# Heavy- and light-chain changes in an antibody against an enterobacterial tyrosine kinase

The target is a tyrosine kinase from Enterobacteriaceae, possibly a single domain of it.

Target sequence: MDLPLEAKAVLDSMVNIDAQLNELTFKEAEISKLFTKAHPAYRTLLEKRKALEDEKAKLNGRVTAMPKTQQEIVRLTRDVESGQQVYMQLLINSRS

Starting antibody, heavy-chain and light-chain variable domains: VH: QVQLQESGPGLVKPSETLSLTCSVSGASDGYFYWIWIRQPAGKGLEWIGRFKSNGRAYYNPSLRSRVTMSVDTSKNQFSLKLTSVTAADTAVYYCARLDFSPLSFFGFIYWGQGTLVTVSS VL: DIQMTQSPATLSASVGDRVSITCRASQSVYIFLAWYQQKPGKAPKLLIYKASTLQSGVPSRFSGSGSGSEFTLTISSLQPDDFAIYYCQQLFGSASTFGQGTKVEIK

Predicted complex (target, then binder):
């Protein structure tokens, strides 16, 4: 099903945010081996996570304003693409 | 203190592969990211990609199909390959490194001095 | 990609002047912005990270401000050593894109 240009832009943005949140999860596992949460590098990671979650919330609000068919397509496509990114990251980390 | 030095051929023919190596000297502690950046003459800086020590690379989407990065930890060397080059790839190439990631939060502190690569027949 | 636009492209100034360079992002990068100084034939040097934090060894006449999509680098009293090209860089997105640069030159 074709998505309007604005809906495709929202989808692309959400997939990018999910990818960055997944990367931060793996970075946090690495950083927690070196630093406590009080360390500036760790606090910066948490600041970026919060910023990405805030942006995600704004985009979710735009999705809920879409027609129901578009909402479902956006959510399903996002879940597939974001899941593929997590799987690839797990494969890379397991080969270290 | 960490020191970075780029090396490789200064001249590469069109359609061939550009290969560069970044050699690292000085103390190197913990986990870090390797970065390549380039700058065409009279133009701005273009981020090429970053490489984690655990083998994950993340490339500039405009270059992703042509770029490969790798590290040889035994030689303390970080490498860039860019395939199918054209005149548009002529630039000064810099390697950079950030210790104690996450690099995406701070900035690039350690830079090599840069090496000019010219793509010409 | 998040696009970074700097203004002005060129800034003519005298020693002792207060100068400001603006960097705008195509979407919010929150505080994840760095400023660099580059002199001819040399690699860029990090001046400011996290929008406003001064890198160690950088003179206090340099300062950064802003958040979200608009940021400013300020030099409070321009010195001869400060004539260079300045770049902003966002580090919020997956690709860490740079602005196109601002040349600060002698008036």
């Amino acid at each position: 099903m074709d998505l309007p240009l604005e809906a495709k832009a929202v989808l692309d943005s959400m997939v990018n945010i999910d990818a960055q949140l997944n990367e931060l999860t793996f970075k946090e596992a690495e950083i927690s081996k070196l630093f406590t949460k009080a360390h500036p590098a760790y606090r910066t990671l948490l600041e970026k996570r919060k910023a990405l979650e805030d942006e995600k919330a704004k985009l979710n609000g735009r999705v809920t304003a879409m027609p129901k068919t578009q909402q479902e397509i956006v959510r399903l496509t996002r879940d597939v693409e974001s899941g593929q990114q997590v799987y690839m990251q797990l494969l890379i980390n397991s080969r270290s | 203190q960490v020191q970075l030095q780029e090396s490789g051929p200064g001249l590469v023919k069109p359609s061939e592969t550009l290969s560069l190596t970044c050699s690292v000297s000085g103390a190197s502690d913990g986990y870090f990211y390797w970065i390549w950046i380039r700058q065409p003459a009279g133009k701005g800086l273009e981020w090429i990609g970053r490489f984690k020590s655990n083998g994950r690379a993340y490339y500039n989407p405009s270059l992703r199909s042509r770029v490969t990065m790798s590290v040889d930890t035994s030689k303390n060397q970080f490498s860039l390959k860019l395939t199918s080059v054209t005149a548009a790839d002529t630039a000064v190439y810099y390697c950079a490194r950030l210790d104690f990631s996450p690099l995406s939060f701070f900035g690039f502190i350690y830079w090599g001095q840069g090496t000019l690569v010219t793509v010409s027949s | 990609d998040i696009q970074m636009t700097q203004s002005p492209a060129t800034l003519s100034a005298s020693v002792g002047d207060r100068v400001s360079i603006t960097c705008r992002a195509s979407q919010s990068v929150y505080i994840f912005l760095a400023w660099y100084q580059q002199k001819p034939g040399k690699a860029p040097k990090l001046l400011i990270y996290k929008a406003s934090t001064l890198q160690s060894g950088v003179p206090s006449r340099f300062s950064g401000s802003g958040s979200g999509s608009e940021f400013t680098l300020t030099i409070s009293s321009l010195q001869p050593d400060d004539f260079a090209i300045y770049y902003c860089q966002q580090l919020f997105g997956s690709a860490s894109t740079f602005g196109q640069g601002t040349k600060v030159e002698i008036k």

Structures and outcomes alike were computed with a structure prediction model, by comparing how well it rated each interface; nothing was measured. Residues are numbered sequentially along each chain, not by an antibody scheme.

## 1. Heavy-chain F100I

Heavy-chain F100I, compared with the baseline (here the starting design), was predicted to preserve affinity for the target. Position 100 lies in CDR-H3. The model gave the original Phe100 no reliable placement, whereas Ile100 rested against target Lys27. Both side chains are nonpolar, which may be why the exchange cost little. The baseline stayed as it was.

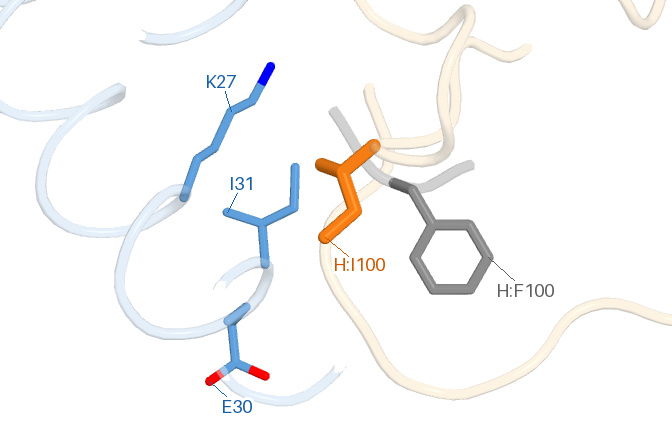
Close-up of heavy-chain F100I, with the old side chain gray, the new one orange, and target Lys27, Glu30 and Ile31 blue. The close-ups each come from a single predicted structure, whose polar contacts are dashed; some don't hold up in repeat predictions, and the text doesn't count them.

## 2. Heavy-chain F106W + light-chain Y30F + light-chain F92G

The predicted interface of heavy-chain F106W + light-chain Y30F + light-chain F92G was likely worse than that of the baseline. These positions lie in CDR-H3, CDR-L1 and CDR-L3. Together the changes enlarged one aromatic side chain, removed a hydroxyl from another and deleted a third. Neither version was placed reliably, so the contacts cannot explain the result or say which change mattered. The baseline was kept.

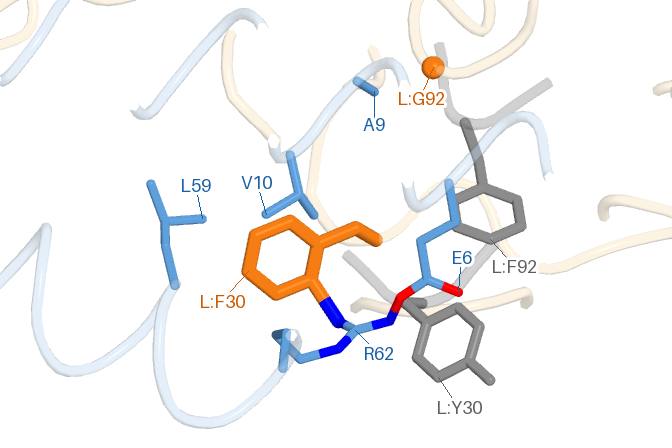
Close-up of light-chain Y30F and F92G, with target Glu6, Ala9, Val10, Leu59 and Arg62 drawn.

## 3. Heavy-chain Y33N

Computed against the baseline, heavy-chain Y33N came out positive for binding. Position 33 is in CDR-H1. The change replaced a large aromatic side chain with a small polar one, yet Asn33 made no lasting contact with the target, and the old Tyr33 had no dependable placement to compare it with. The contacts therefore leave the gain unexplained. This design became the new baseline, with Asn33 carried forward.

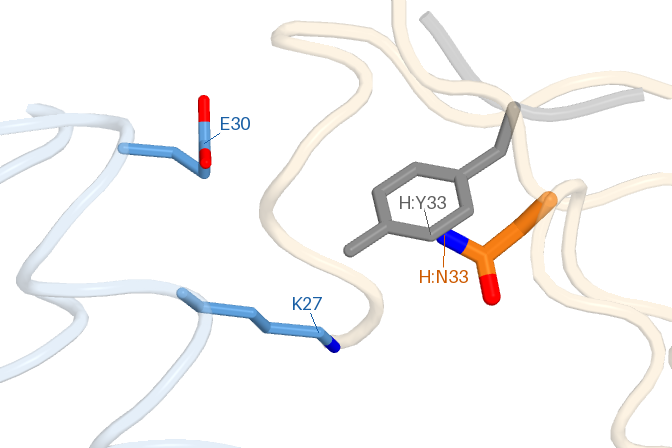
Close-up of heavy-chain Y33N, with target Lys27 and Glu30 drawn.

## 4. Heavy-chain L103R

Heavy-chain L103R, compared with the baseline, was predicted to reduce affinity for the target. In CDR-H3, Leu103 only grazed target Ala41, and the model found no reliable placement for Arg103. A likely reason is polarity: a long, charged side chain is a poor substitute for a nonpolar one beside alanine. The change was not carried forward.

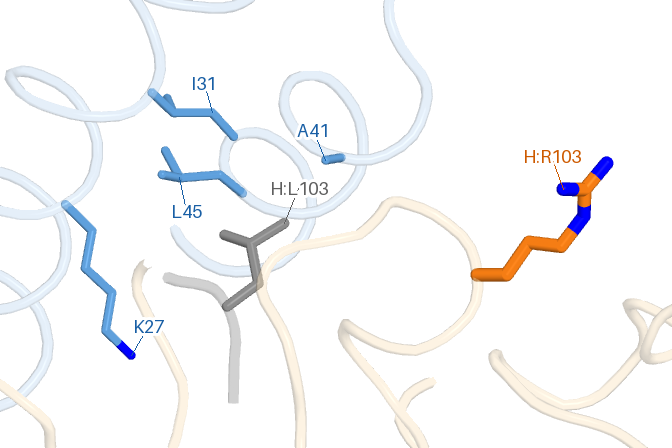
Close-up of heavy-chain L103R, with target Lys27, Ile31, Ala41 and Leu45 drawn.

## 5. Light-chain K50S

The predicted interface of light-chain K50S was likely worse than that of the baseline. In CDR-L2, Lys50 formed a salt bridge with target Glu47, and it both hydrogen-bonded to and packed against target Thr44. No dependable contacts could be read for Ser50. Serine is short and uncharged, so it cannot replace the salt bridge, which probably contributed to the loss. Lys50 stayed.

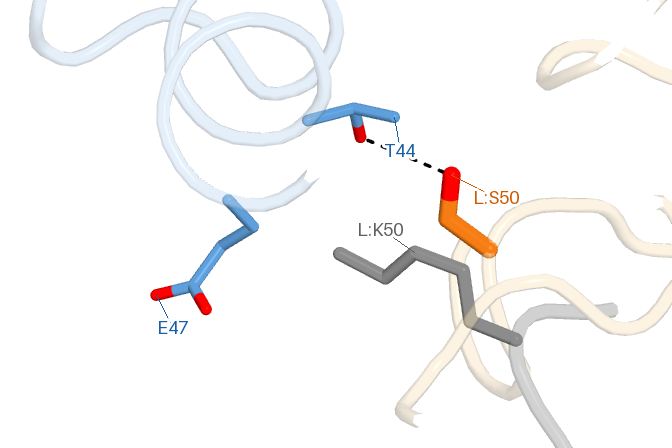
Close-up of light-chain K50S, with target Thr44 and Glu47 drawn.

## 6. Light-chain Y30F

Computed against the baseline, light-chain Y30F came out strongly negative for binding. In CDR-L1, Tyr30 packed against target Ala51, Asp54 and Glu55, and hydrogen-bonded to both the side chain and the backbone of Glu55. Phenylalanine keeps the ring but lacks the hydroxyl needed for those hydrogen bonds, a plausible reason for the large drop. The model did not place Phe30 reliably. Tyr30 was retained.

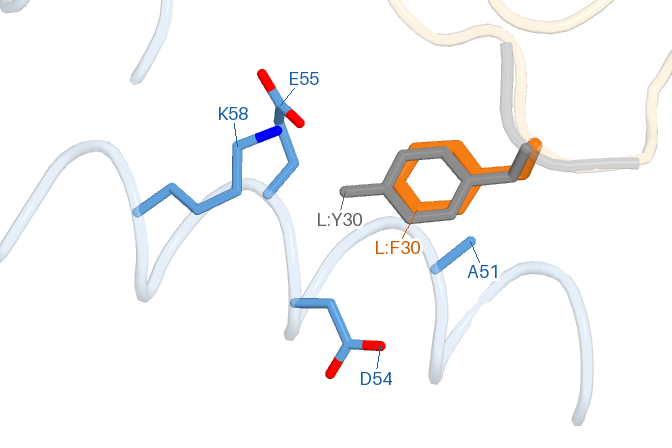
Close-up of light-chain Y30F, with target Ala51, Asp54, Glu55 and Lys58 drawn.

## 7. Heavy-chain S104V

Heavy-chain S104V, compared with the baseline, was predicted to preserve affinity for the target. Ser104, in CDR-H3, made only marginal contact with target Lys27, and Val104 did the same. With so little contact either way, swapping a small polar side chain for a small nonpolar one probably had little to disturb. The baseline remained in place.

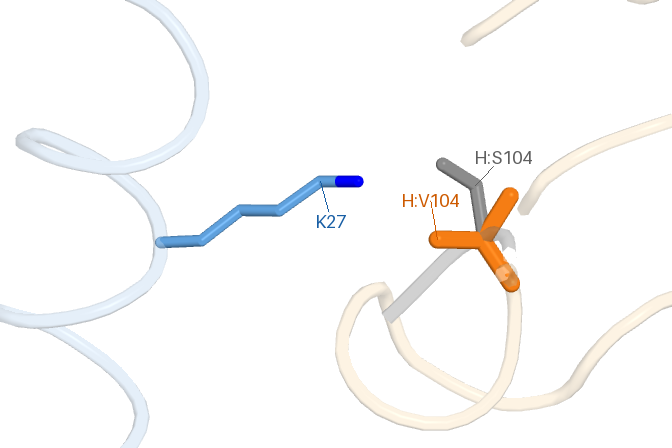
Close-up of heavy-chain S104V, with target Lys27 drawn.

## 8. Heavy-chain R56Y + heavy-chain F106A + light-chain F92W

The predicted interface of heavy-chain R56Y + heavy-chain F106A + light-chain F92W was likely far worse than that of the baseline. In CDR-H2, Arg56 had hydrogen-bonded to and packed on target Gln85. In CDR-H3, Phe106 had packed on target Thr44. In CDR-L3, Phe92 had packed on target Ala51, Leu52 and Glu55. None of the replacements was placed dependably. Losing several contacts at once may account for the size of the drop, but the blame cannot be divided among the three. None was carried forward.

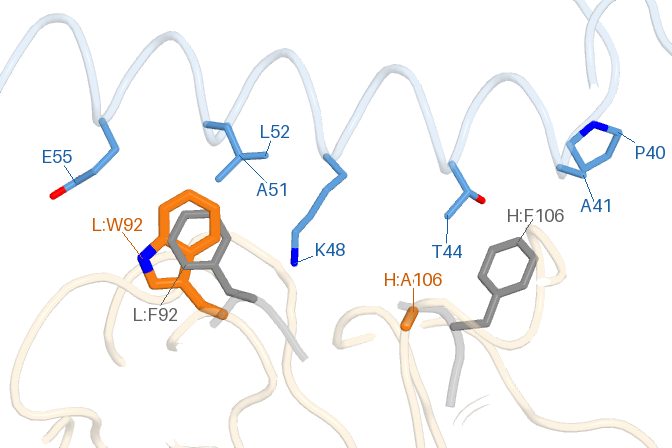
Close-up of light-chain F92W and heavy-chain F106A, with target Pro40, Ala41, Thr44, Lys48, Ala51, Leu52 and Glu55 drawn.

## 9. Heavy-chain K52S + heavy-chain F100I

Computed against the baseline, heavy-chain K52S + heavy-chain F100I came out positive for binding. In CDR-H2, Lys52 had packed on target Glu23 and formed a salt bridge with it; Ser52 made a hydrogen bond to Glu23 instead. In CDR-H3, Phe100 had no lasting contact, while Ile100 packed on target Lys27. That new contact may have helped, but giving up a salt bridge would not normally be expected to, and the pair cannot be separated here. Both changes entered the new baseline.

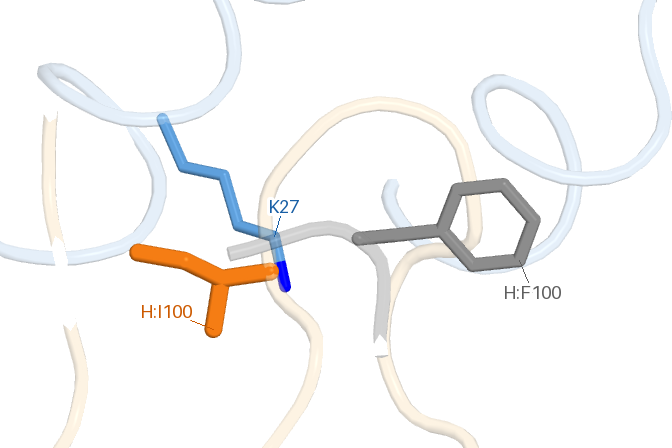
Close-up of heavy-chain F100I, with target Lys27 drawn.

## 10. Heavy-chain N33Y + heavy-chain R56S

Heavy-chain N33Y + heavy-chain R56S, compared with the baseline, was predicted to reduce affinity for the target. Tyr33 gained a hydrogen bond to target Glu23, which Asn33 had only brushed. Arg56 had hydrogen-bonded to target Asn16 and packed on Ala19 and Gln85; Ser56 hydrogen-bonded to Glu23 instead. Ser52 lost its own bond to Glu23, and light-chain Ser94 lost its packing on Gln20. The much smaller Ser56 may simply cover less of the target, though the two changes were not tested apart. Asn33 and Arg56 stayed.

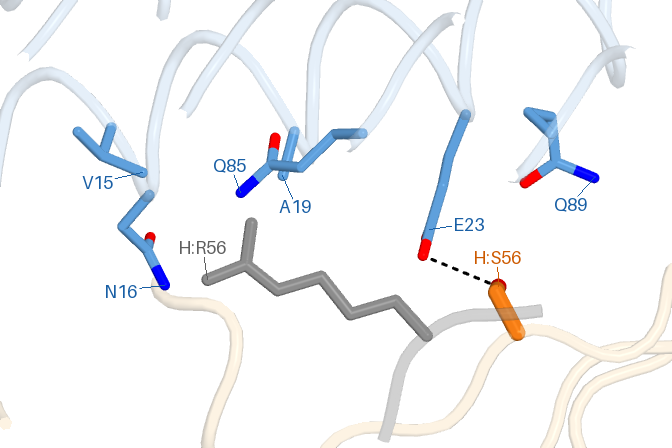
Close-up of heavy-chain R56S, with target Val15, Asn16, Ala19, Glu23, Gln85 and Gln89 drawn.

## 11. Heavy-chain D29F + heavy-chain F32L

The predicted interface of heavy-chain D29F + heavy-chain F32L was likely equal to that of the baseline. Both positions are in CDR-H1, and neither the old nor the new side chains held a lasting contact with the target, which fits a flat result. Elsewhere, contacts from heavy-chain Ser52 to Glu23, heavy-chain Asn54 to Gln89 and light-chain Ser94 to Gln20 disappeared without a clear predicted penalty. The baseline was unchanged.

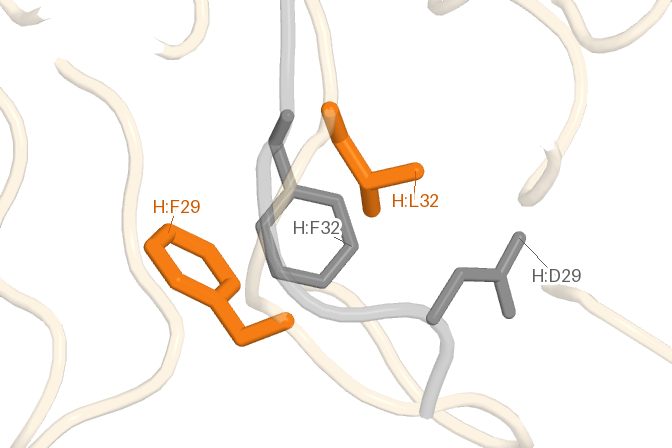
Close-up of heavy-chain D29F and F32L, where no target residue is close enough to be drawn.

## 12. Heavy-chain D29F + heavy-chain F32L + heavy-chain N33Y

Computed against the baseline, heavy-chain D29F + heavy-chain F32L + heavy-chain N33Y came out positive for binding. Phe29 now packed on target Phe35, Leu32 packed on Lys27, and Tyr33 hydrogen-bonded to Glu23. The backbone of heavy-chain Tyr31 and the side chain of Ser53 both gained hydrogen bonds to Lys27, and Ile100 added packing on Ile31. In exchange, Ser52 lost its bond to Glu23, light-chain Phe32 its packing on Glu47, and light-chain Lys50 its hydrogen bond to Thr44.

The first two changes were flat without Tyr33, so the gain probably depends on the three acting together. All three joined the new baseline, returning position 33 to its original tyrosine.

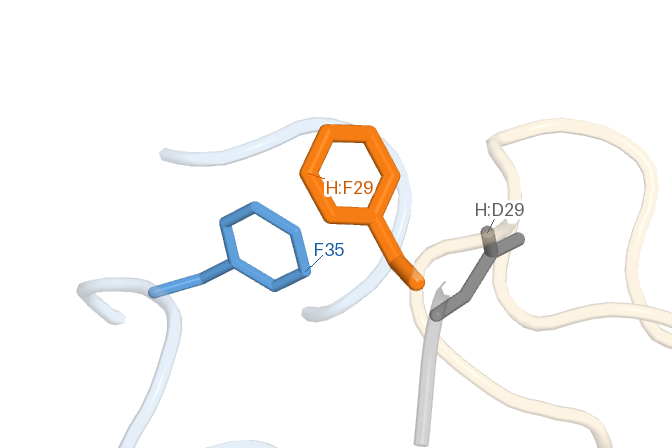
Close-up of heavy-chain D29F, with target Phe35 drawn.

## 13. Heavy-chain F105L + light-chain I31D

Heavy-chain F105L + light-chain I31D, compared with the baseline, was predicted to reduce affinity for the target. In CDR-H3, Phe105 had packed on target Leu24, Thr44, Leu45 and Lys48; Leu105 reached only Ala41 and Leu45. In CDR-L1, Ile31 had no lasting contact, but Asp31 sat close to target Glu47. Two negative charges repel, a likely contributor, though this trial alone cannot separate the changes. Neither was kept.

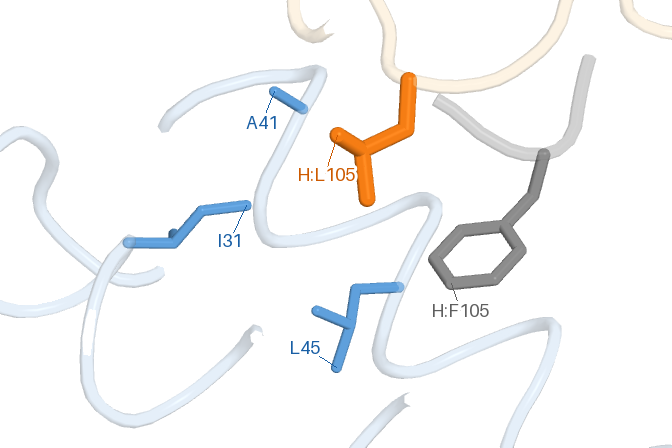
Close-up of heavy-chain F105L, with target Ile31, Ala41 and Leu45 drawn.

## 14. Light-chain F92Y

The predicted interface of light-chain F92Y was likely far worse than that of the baseline. Phe92 packed on target Ala51, Leu52 and Glu55, while its backbone hydrogen-bonded to Gln20 and Lys48. Tyr92 had no reliable placement. The added hydroxyl makes the side chain larger and more polar, which may not suit a spot lined partly by alanine and leucine. Phe92 remained.

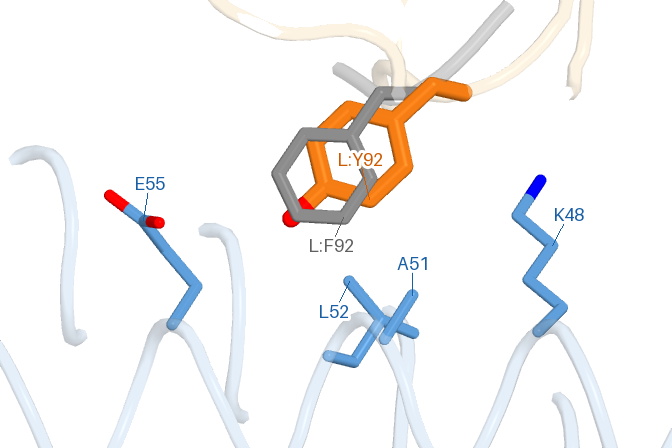
Close-up of light-chain F92Y, with target Lys48, Ala51, Leu52 and Glu55 drawn.

## 15. Heavy-chain F105L

Computed against the baseline, heavy-chain F105L came out flat for binding. Leu105 packed on target Ala41, Thr44 and Leu45, giving up Leu24 and Lys48. Both side chains are nonpolar, which probably lets either serve here. Because this change alone was flat, the loss in Trial 13 points towards light-chain Asp31. The baseline kept Phe105.

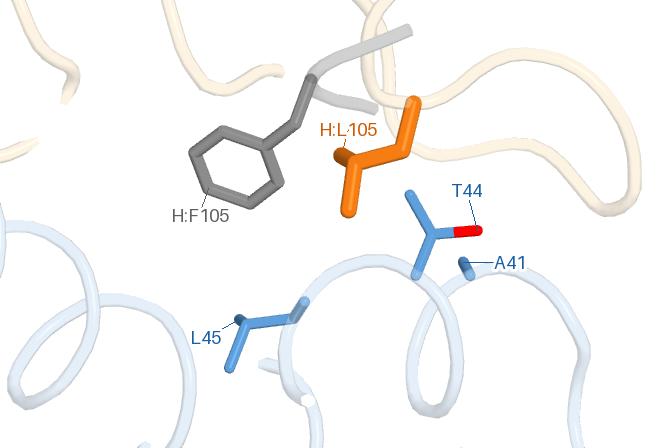
Close-up of heavy-chain F105L, with target Ala41, Thr44 and Leu45 drawn.

## 16. Heavy-chain S101N

Heavy-chain S101N, compared with the baseline, was predicted to preserve affinity for the target. In CDR-H3, Ser101 lightly touched target Ala41 and Thr44; Asn101 touched only Ala41. Both are uncharged and polar, and neither contributes much contact, which may explain the flat result. Ser101 stayed.

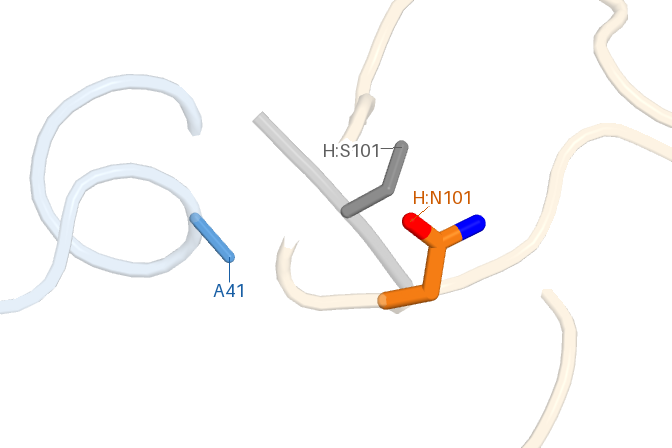
Close-up of heavy-chain S101N, with target Ala41 drawn.

## The final design

The best design overall is the one from Trial 12. It differs from the start by heavy-chain D29F, F32L, K52S and F100I, and is predicted to be far better than the start, with moderate confidence in its modelled interface.

Final antibody, heavy-chain and light-chain variable domains: VH: QVQLQESGPGLVKPSETLSLTCSVSGASFGYLYWIWIRQPAGKGLEWIGRFSSNGRAYYNPSLRSRVTMSVDTSKNQFSLKLTSVTAADTAVYYCARLDISPLSFFGFIYWGQGTLVTVSS VL: DIQMTQSPATLSASVGDRVSITCRASQSVYIFLAWYQQKPGKAPKLLIYKASTLQSGVPSRFSGSGSGSEFTLTISSLQPDDFAIYYCQQLFGSASTFGQGTKVEIK

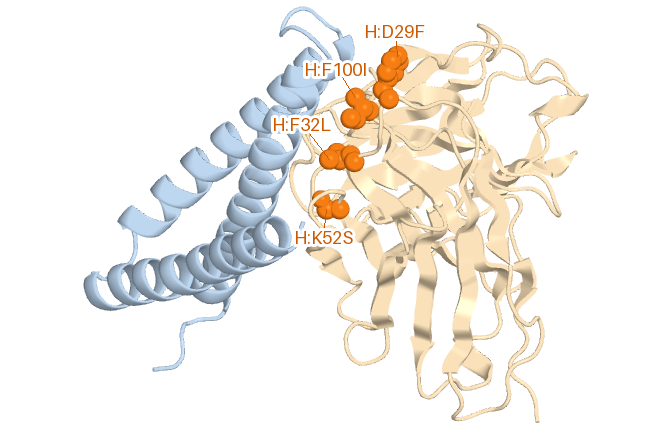
The whole final complex, with the target pale blue, the antibody pale orange, and the side chains that differ from the start shown as orange spheres.

## What this target wants from a binder

On the light chain, the predictions favor tyrosine at position 30, whose hydroxyl can bond to target Glu55, and phenylalanine at 92, against Ala51 and Leu52. They also favor a positive charge at 50 to pair with Glu47. An acidic residue at 31, near that same glutamate, is best avoided.

On the heavy chain, nonpolar side chains at 29, 32 and 100 are favored around target Phe35, Lys27 and Ile31, together with Tyr33 facing Glu23. That support belongs to the combination, not to each residue alone. Position 105 should be nonpolar, with phenylalanine and leucine about equal. Phe106 and Arg56 look worth keeping, but were changed only alongside other residues. Arginine at 103 is disfavored, while 101 and 104 tolerated the changes tried.

Charge is not always the better choice: serine at 52 was accepted in place of a lysine that paired with Glu23, although it was tested only together with Ile100. In the final model, Arg50 still provides a salt bridge to that glutamate.